Researcher: The binder covers a surface of ribosome-binding factor A, from a Bacillota bacterium, made up of an exposed strand, nearby loops and a helix near the C-terminus.

The target sequence is MKQRALRISTVIKNVVSNLIQNEIRDPRIGFVSVSDVEVSGDLRLAKIYISPMGTDEEKQASMAGLESAKGMIRTAIGQAVKLKYTPEIQLIQDDSIARGSELLDLINKVTAPKEQEEEKE

The starting two-helix minibinder is QRYSERYLKRIERYLEMMENYLEELEEALDEFEERGGDPEEIEELKDEVEEFRDFLAQNYDAFERNRRLNRRRRRQ

Here is the predicted structure of the unmutated complex.
Amino acid sequence: MKQRALRISTVIKNVVSNLIQNEIRDPRIGFVSVSDVEVSGDLRLAKIYISPMGTDEEKQASMAGLESAKGMIRTAIGQAVKLKYTPEIQLIQDDSIARGSELLDLINKVTAPKEQEEEKE
Amino acid sequence: QRYSERYLKRIERYLEMMENYLEELEEALDEFEERGGDPEEIEELKDEVEEFRDFLAQNYDAFERNRRLNRRRRRQ
């Protein structure tokens, strides 16, 4: 069950990446990459994590262009994976700079000494 | 897809910013480990930093491919 979903997610990642690079022609779509694909255990939902680059406005435009192409994306997936039911598609924005910043904050937080408490003692 | 040189330079700066974050992440993680941070937490954070590193490498590869295509077009 889990291995089939992982295998399908790899196929979807490759199909969507290729489609974005070679087939989708929407000027709103800037530089984007597919960071991950998660397929539900029942194979009915595919979460496709997209990492757009640029300014906030450029990222928003890229996601809007990809949402407009959602039908094309689902069709390509259905042709590639040959499942009884083509999974529903959910496009999820993944912000790599924000993720990097948040991860850095987390590491610094767990590393920092409790200066305020030490000073009170 | 076709991208202007100005846009590609902006994407390059974005990737350089990610690279700077990666360096800071690696230094912060080393400091956490040096201060005797929880080994299980260190391993989880190392995995996340490695995912960030792998993602950055993939994007640099894609960026370099696009930059080579643009340079060939400009010369022609």

Modeller: All structures and effects here come from a prediction model, with no binding measured. Mutations are in the binder, and each step is compared with the reference, the best design so far.

Researcher: What about Tyr7Asn + Ala28Phe? Tyr7 touches target Gly30, Phe31 and Glu58, hydrogen-bonding to the Phe31 backbone, while Ala28 meets target Ile107.

Modeller: The pair ranks worse, and the binder cannot be placed reliably. Losing one ring or crowding in another could be responsible.

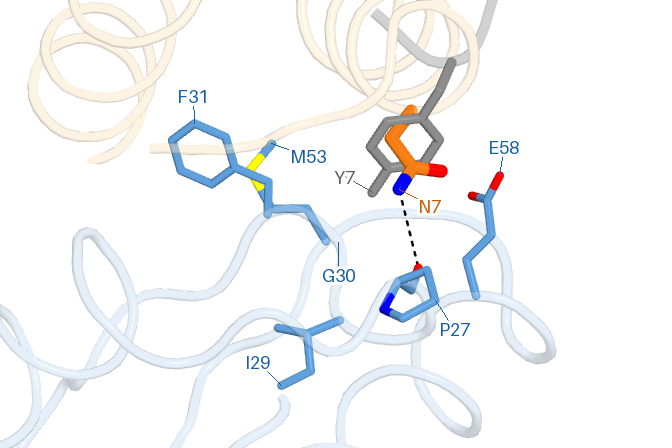
Tyr7Asn near target Gly30, Phe31 and Glu58, with the old side chain gray, the new one orange and target residues blue. Here and below, any dashes link polar atoms that lie close in one sampled model; the text goes by what most predictions agree on, which may be fewer bonds.

Researcher: And Leu25Phe? The leucine lies against Leu103 and Leu104 on the target helix.

Modeller: Predicted binding is weaker, with an uncertain pose. A rigid ring may be too bulky between these helices.

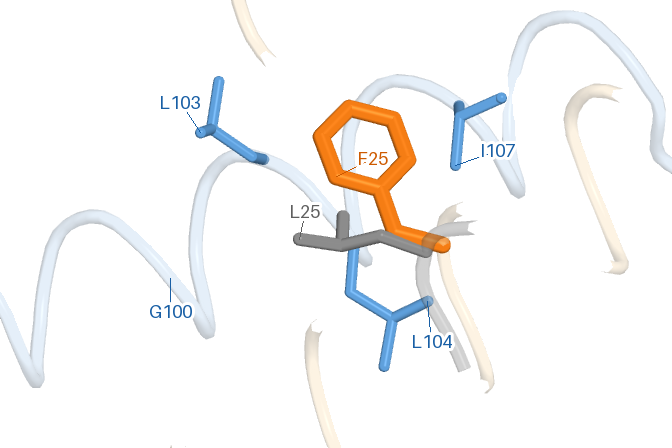
Leu25Phe near target Leu103 and Leu104.

Researcher: Tyr14 contacts target Met53 and Ile97 and hydrogen-bonds to Ser96. What does Tyr14Glu do?

Modeller: The ranking hardly moves, so the reference stays. Glutamate keeps both nonpolar contacts and bonds to the target's Gly54 backbone instead, apparently an even trade.

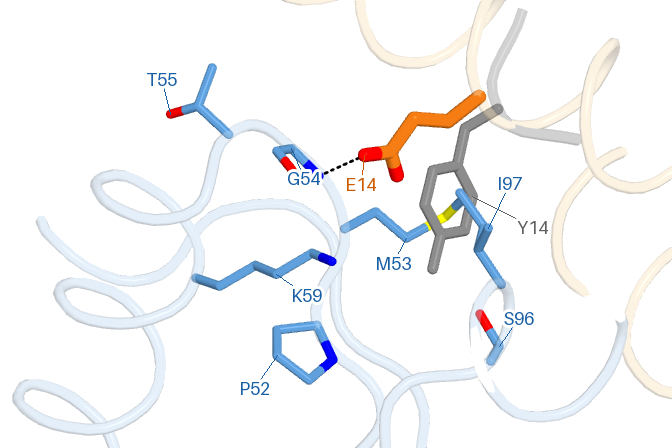
Tyr14Glu near target Met53, Gly54, Ser96 and Ile97.

Researcher: How does Tyr3Phe fare? This loop tyrosine rests on target Gly30 and Phe31, with a hydrogen bond to the Gly30 backbone.

Modeller: It ranks better and becomes the reference. Both contacts survive without the hydrogen bond. Perhaps that bond did not repay the cost of stripping water from the hydroxyl.

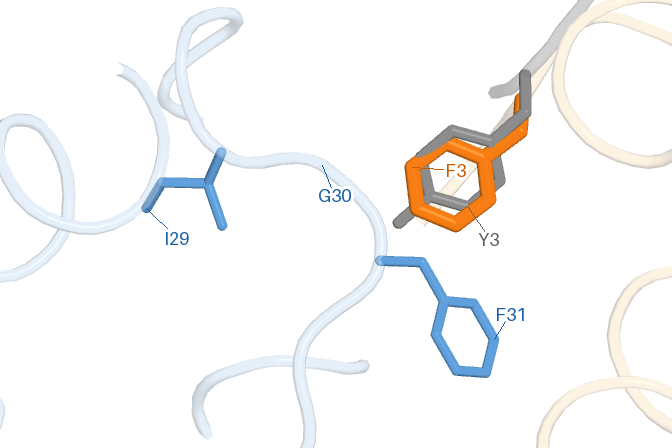
Tyr3Phe beside target Gly30 and Phe31.

Researcher: What about Tyr7Asp, replacing the ring that touches target Phe31 and Glu58 and bonds to the Phe31 backbone?

Modeller: That is computed to be unfavorable. Aspartate makes no lasting contact, and binder Phe63 also loses target Phe31. It is probably too short, and its charge may repel target Glu58.

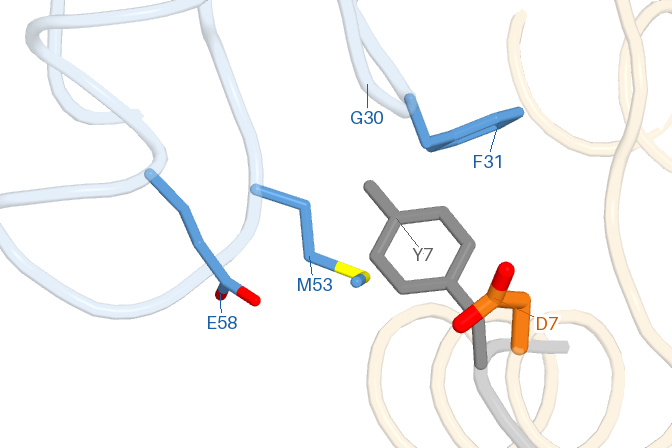
Tyr7Asp near target Phe31 and Glu58.

Researcher: And Tyr14Glu + Arg65Tyr? Tyr14 now touches target Met53 and Ile97, and Arg65 hydrogen-bonds to target Gln21.

Modeller: Predicted binding is stronger, and both are carried forward. Glu14 touches Met53 and bonds to the Gly54 backbone, Tyr65 lies against Gln21, and binder Gln58 gains a bond to the target's Val34 backbone. Tyr14Glu was neutral earlier, which hints at Tyr65, though its effect is not isolated.

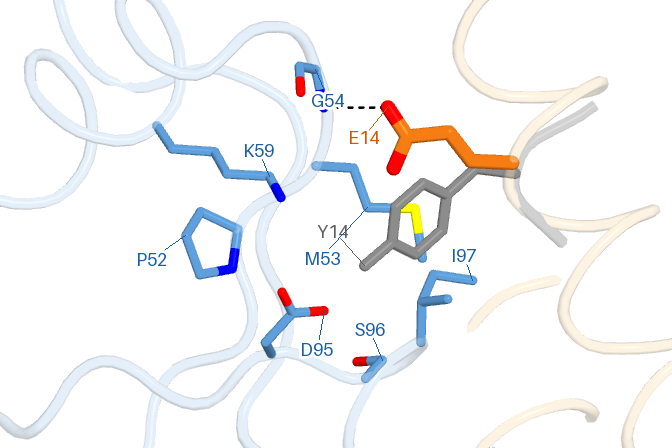
Tyr14Glu near target Met53 and Gly54.

Researcher: In the binder's second helix, Glu48 touches target Leu103 and Phe52 covers Gly100. What comes of Glu48Phe + Phe52Thr?

Modeller: This ranks worse. Phe48 reaches Leu103 and Leu106, but Thr52 only grazes Ile97, the binder shifts, and Glu14 loses its backbone bond. Threonine may leave the hollow over the glycine unfilled, though either mutation could contribute.

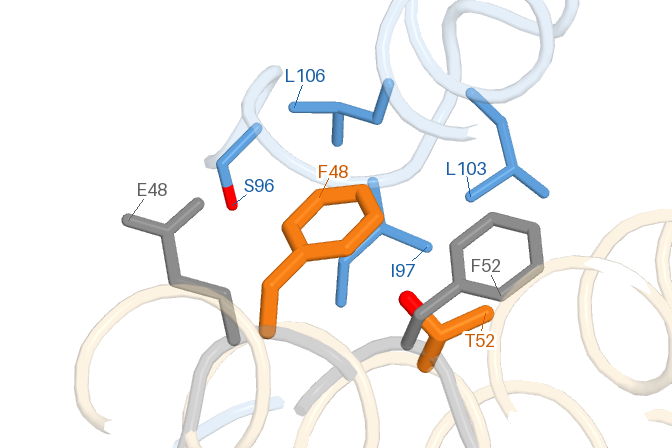
Glu48Phe + Phe52Thr near target Ile97, Leu103 and Leu106, with the old binder laid onto the new pose.

Researcher: What does Tyr7Pro do to the tyrosine's contacts with target Phe31 and Glu58?

Modeller: Predicted binding is far weaker, and no dependable pose emerges. Proline removes the aromatic ring and hydroxyl, and probably disturbs the binder's helix too.

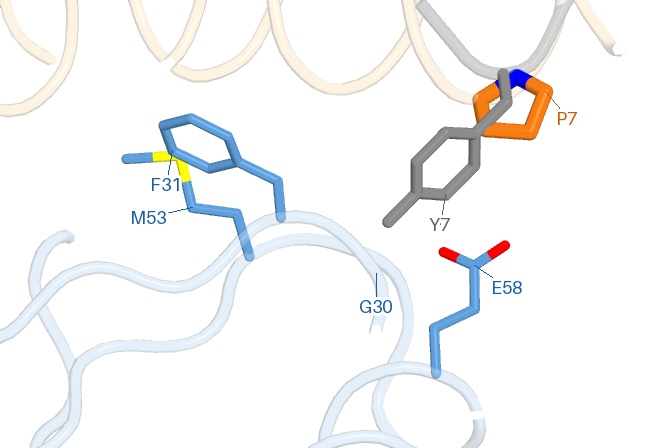
Tyr7Pro near target Phe31 and Glu58.

Researcher: And Phe3Tyr, where the ring sits on target Gly30 and Phe31?

Modeller: It is computed to be unfavorable. The Gly30 backbone bond returns, while binder Asn59 loses contact with Phe31. Both directions of this swap suggest that a plain ring suits the spot better, despite the forgone hydrogen bond.

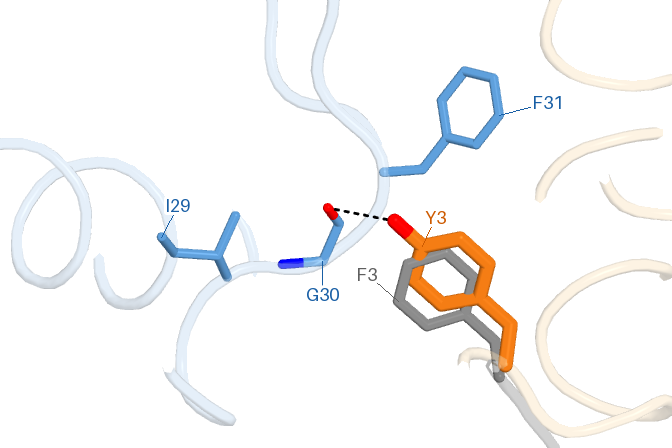
Phe3Tyr beside target Gly30 and Phe31.

Researcher: Glu14 touches target Met53 and bonds to the Gly54 backbone. What happens with Glu14Lys?

Modeller: The design ranks worse. Lysine keeps Met53 but loses the bond, and binder Glu31 loses target Thr111. Lysine may fall short because it offers neither glutamate's hydrogen-bond acceptors nor tyrosine's broad ring.

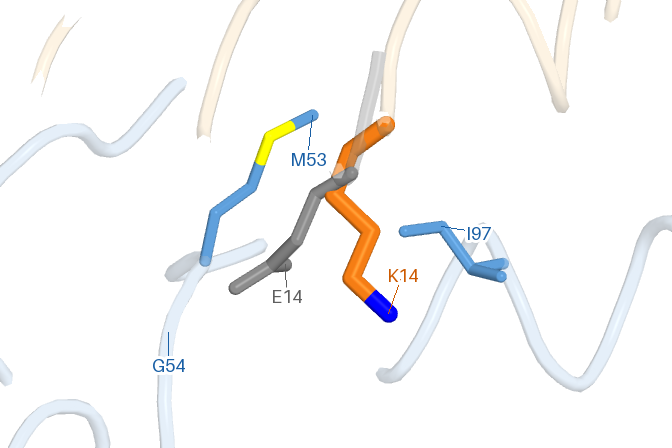
Glu14Lys near target Met53 and Gly54.

Researcher: What about Met17Phe + Leu29Lys? Met17 leans on target Ile97, and Leu29 just brushes Ile107.

Modeller: Together they rank far worse, leaving the binder's placement unresolved. The ring might crowd Ile97, or lysine might unsettle the binder's own core. The two effects cannot be separated.

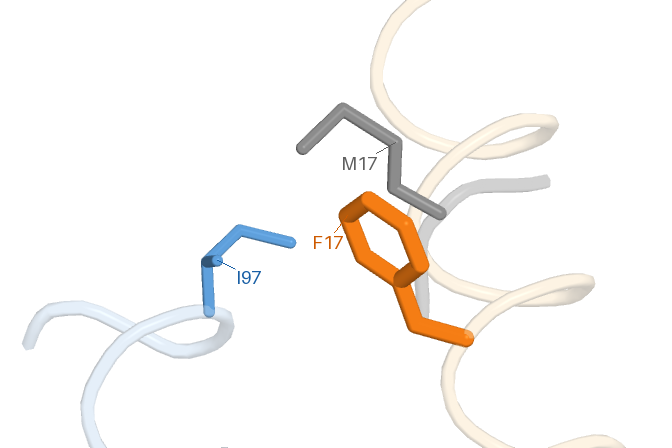
Met17Phe near target Ile97, with the variant laid onto the earlier design's pose.

Researcher: Ala62 touches target Phe31. How does Ala62Ile fare?

Modeller: It is computed to be favorable and joins the reference. Isoleucine keeps Phe31 and extends to Ser33 on the target strand, likely filling space that alanine leaves open.

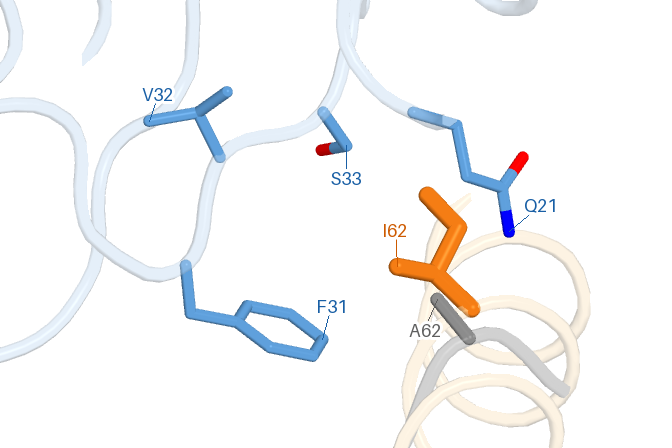
Ala62Ile beside target Phe31 and Ser33.

Researcher: And Leu25Ser + Phe52Tyr? Leu25 contacts target Leu103 and Leu104, and Phe52 covers Gly100.

Modeller: Predicted binding is stronger, so both are kept. Ser25 retains only Leu103. Tyr52 touches Arg99, Gly100 and Leu103 and hydrogen-bonds to the Ser96 backbone. Binder Glu41 and Leu45 gain target Val110, while binder Phe32 loses it. The smaller serine may make room for tyrosine, but neither earns separate credit.

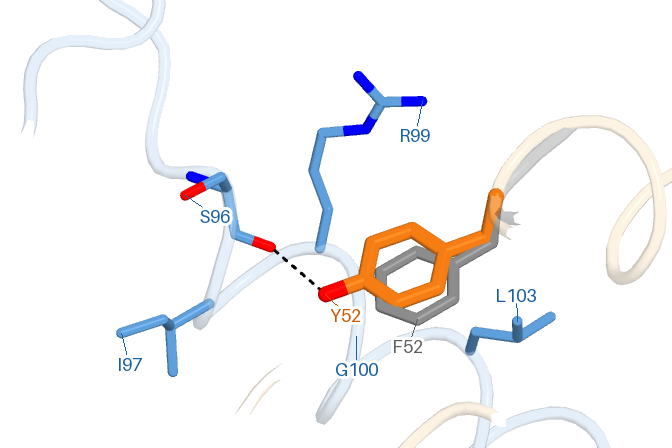
Phe52Tyr near target Ser96, Arg99, Gly100 and Leu103.

Researcher: Glu24 touches target Leu104, while binder Glu31 now has no persistent partner. What does Glu24Gln + Glu31Lys do?

Modeller: Predicted binding is essentially unchanged, and neither is kept. Gln24 still meets Leu104 and Lys31 stays unengaged, suggesting that charge matters little at this edge.

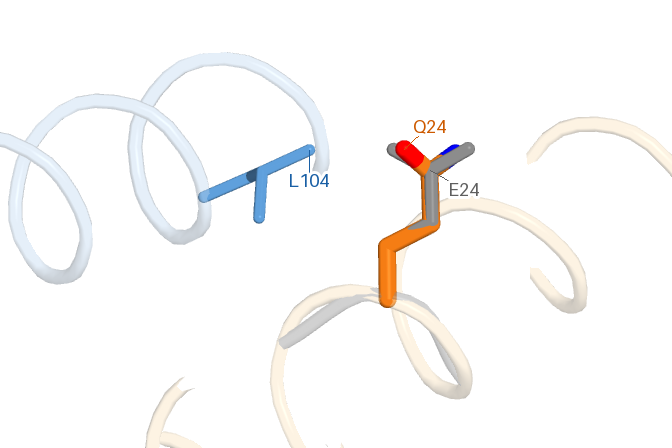
Glu24Gln beside target Leu104.

Researcher: What about Arg35Leu + Gln58Glu? Arg35 hydrogen-bonds to the target backbone at Thr111, and Gln58 does so at Val34.

Modeller: They rank about the same, so the reference stands. Both backbone bonds go. Leu35 only skims Thr111, while the binder's new Glu58 forms a salt bridge with target Lys13. Contacts with target Val110 rearrange and Tyr65 loses target Gln21, so gains and losses may cancel.

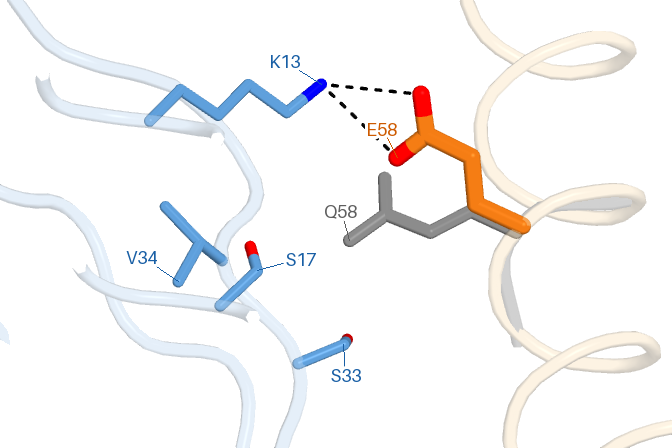
Gln58Glu near target Lys13 and Val34.

Researcher: And Tyr21Leu? The tyrosine spans target Ile97, Gly100, Ser101 and Leu104.

Modeller: The ranking holds level, and Tyr21 stays. Leucine keeps those contacts except Leu104, while binder Ser25 and Val49 lose target Leu103. Nonpolar cover over Gly100 may matter more here than aromaticity.

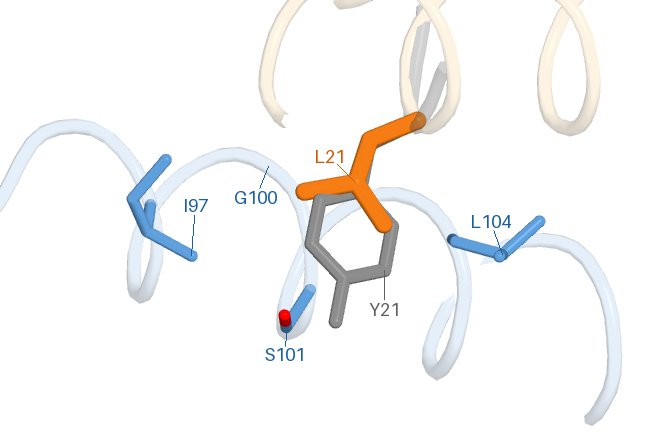
Tyr21Leu near target Ile97, Gly100, Ser101 and Leu104.

Researcher: Which design is best overall?

Modeller: The one carrying Tyr3Phe + Tyr14Glu + Leu25Ser + Phe52Tyr + Ala62Ile + Arg65Tyr. It ranks far better than the start, with a confidently predicted interface.

Its sequence is QRFSERYLKRIERELEMMENYLEESEEALDEFEERGGDPEEIEELKDEVEEYRDFLAQNYDIFEYNRRLNRRRRRQ

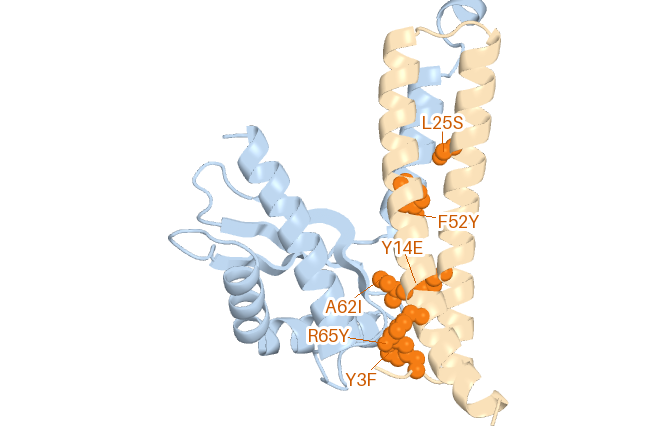
The whole final complex, with the target pale blue, the binder pale orange and side chains that differ from the start as orange spheres.

Researcher: So what does this target want from a binder?

Modeller: The predictions favor enclosing target Phe31 with rings and nonpolar side chains: binder Phe3, Tyr7, Ile11, Ile62 and Phe63. Position 7 does best as tyrosine, and position 62 benefits from more bulk than alanine. Beside target Met53, position 14 accepts glutamate or tyrosine.

Along the target helix, they favor nonpolar cover of Ile97, Gly100 and Leu103, with binder Met17 and Met18, tyrosine or leucine at 21, and Tyr52 paired with Ser25. An added hydrogen bond or salt bridge does not guarantee stronger predicted binding.

They argue against aspartate or proline at binder position 7, tyrosine at 3, lysine at 14 and phenylalanine at 25. Tyr7Asn + Ala28Phe, Glu48Phe + Phe52Thr and Met17Phe + Leu29Lys are also disfavored, though only as pairs.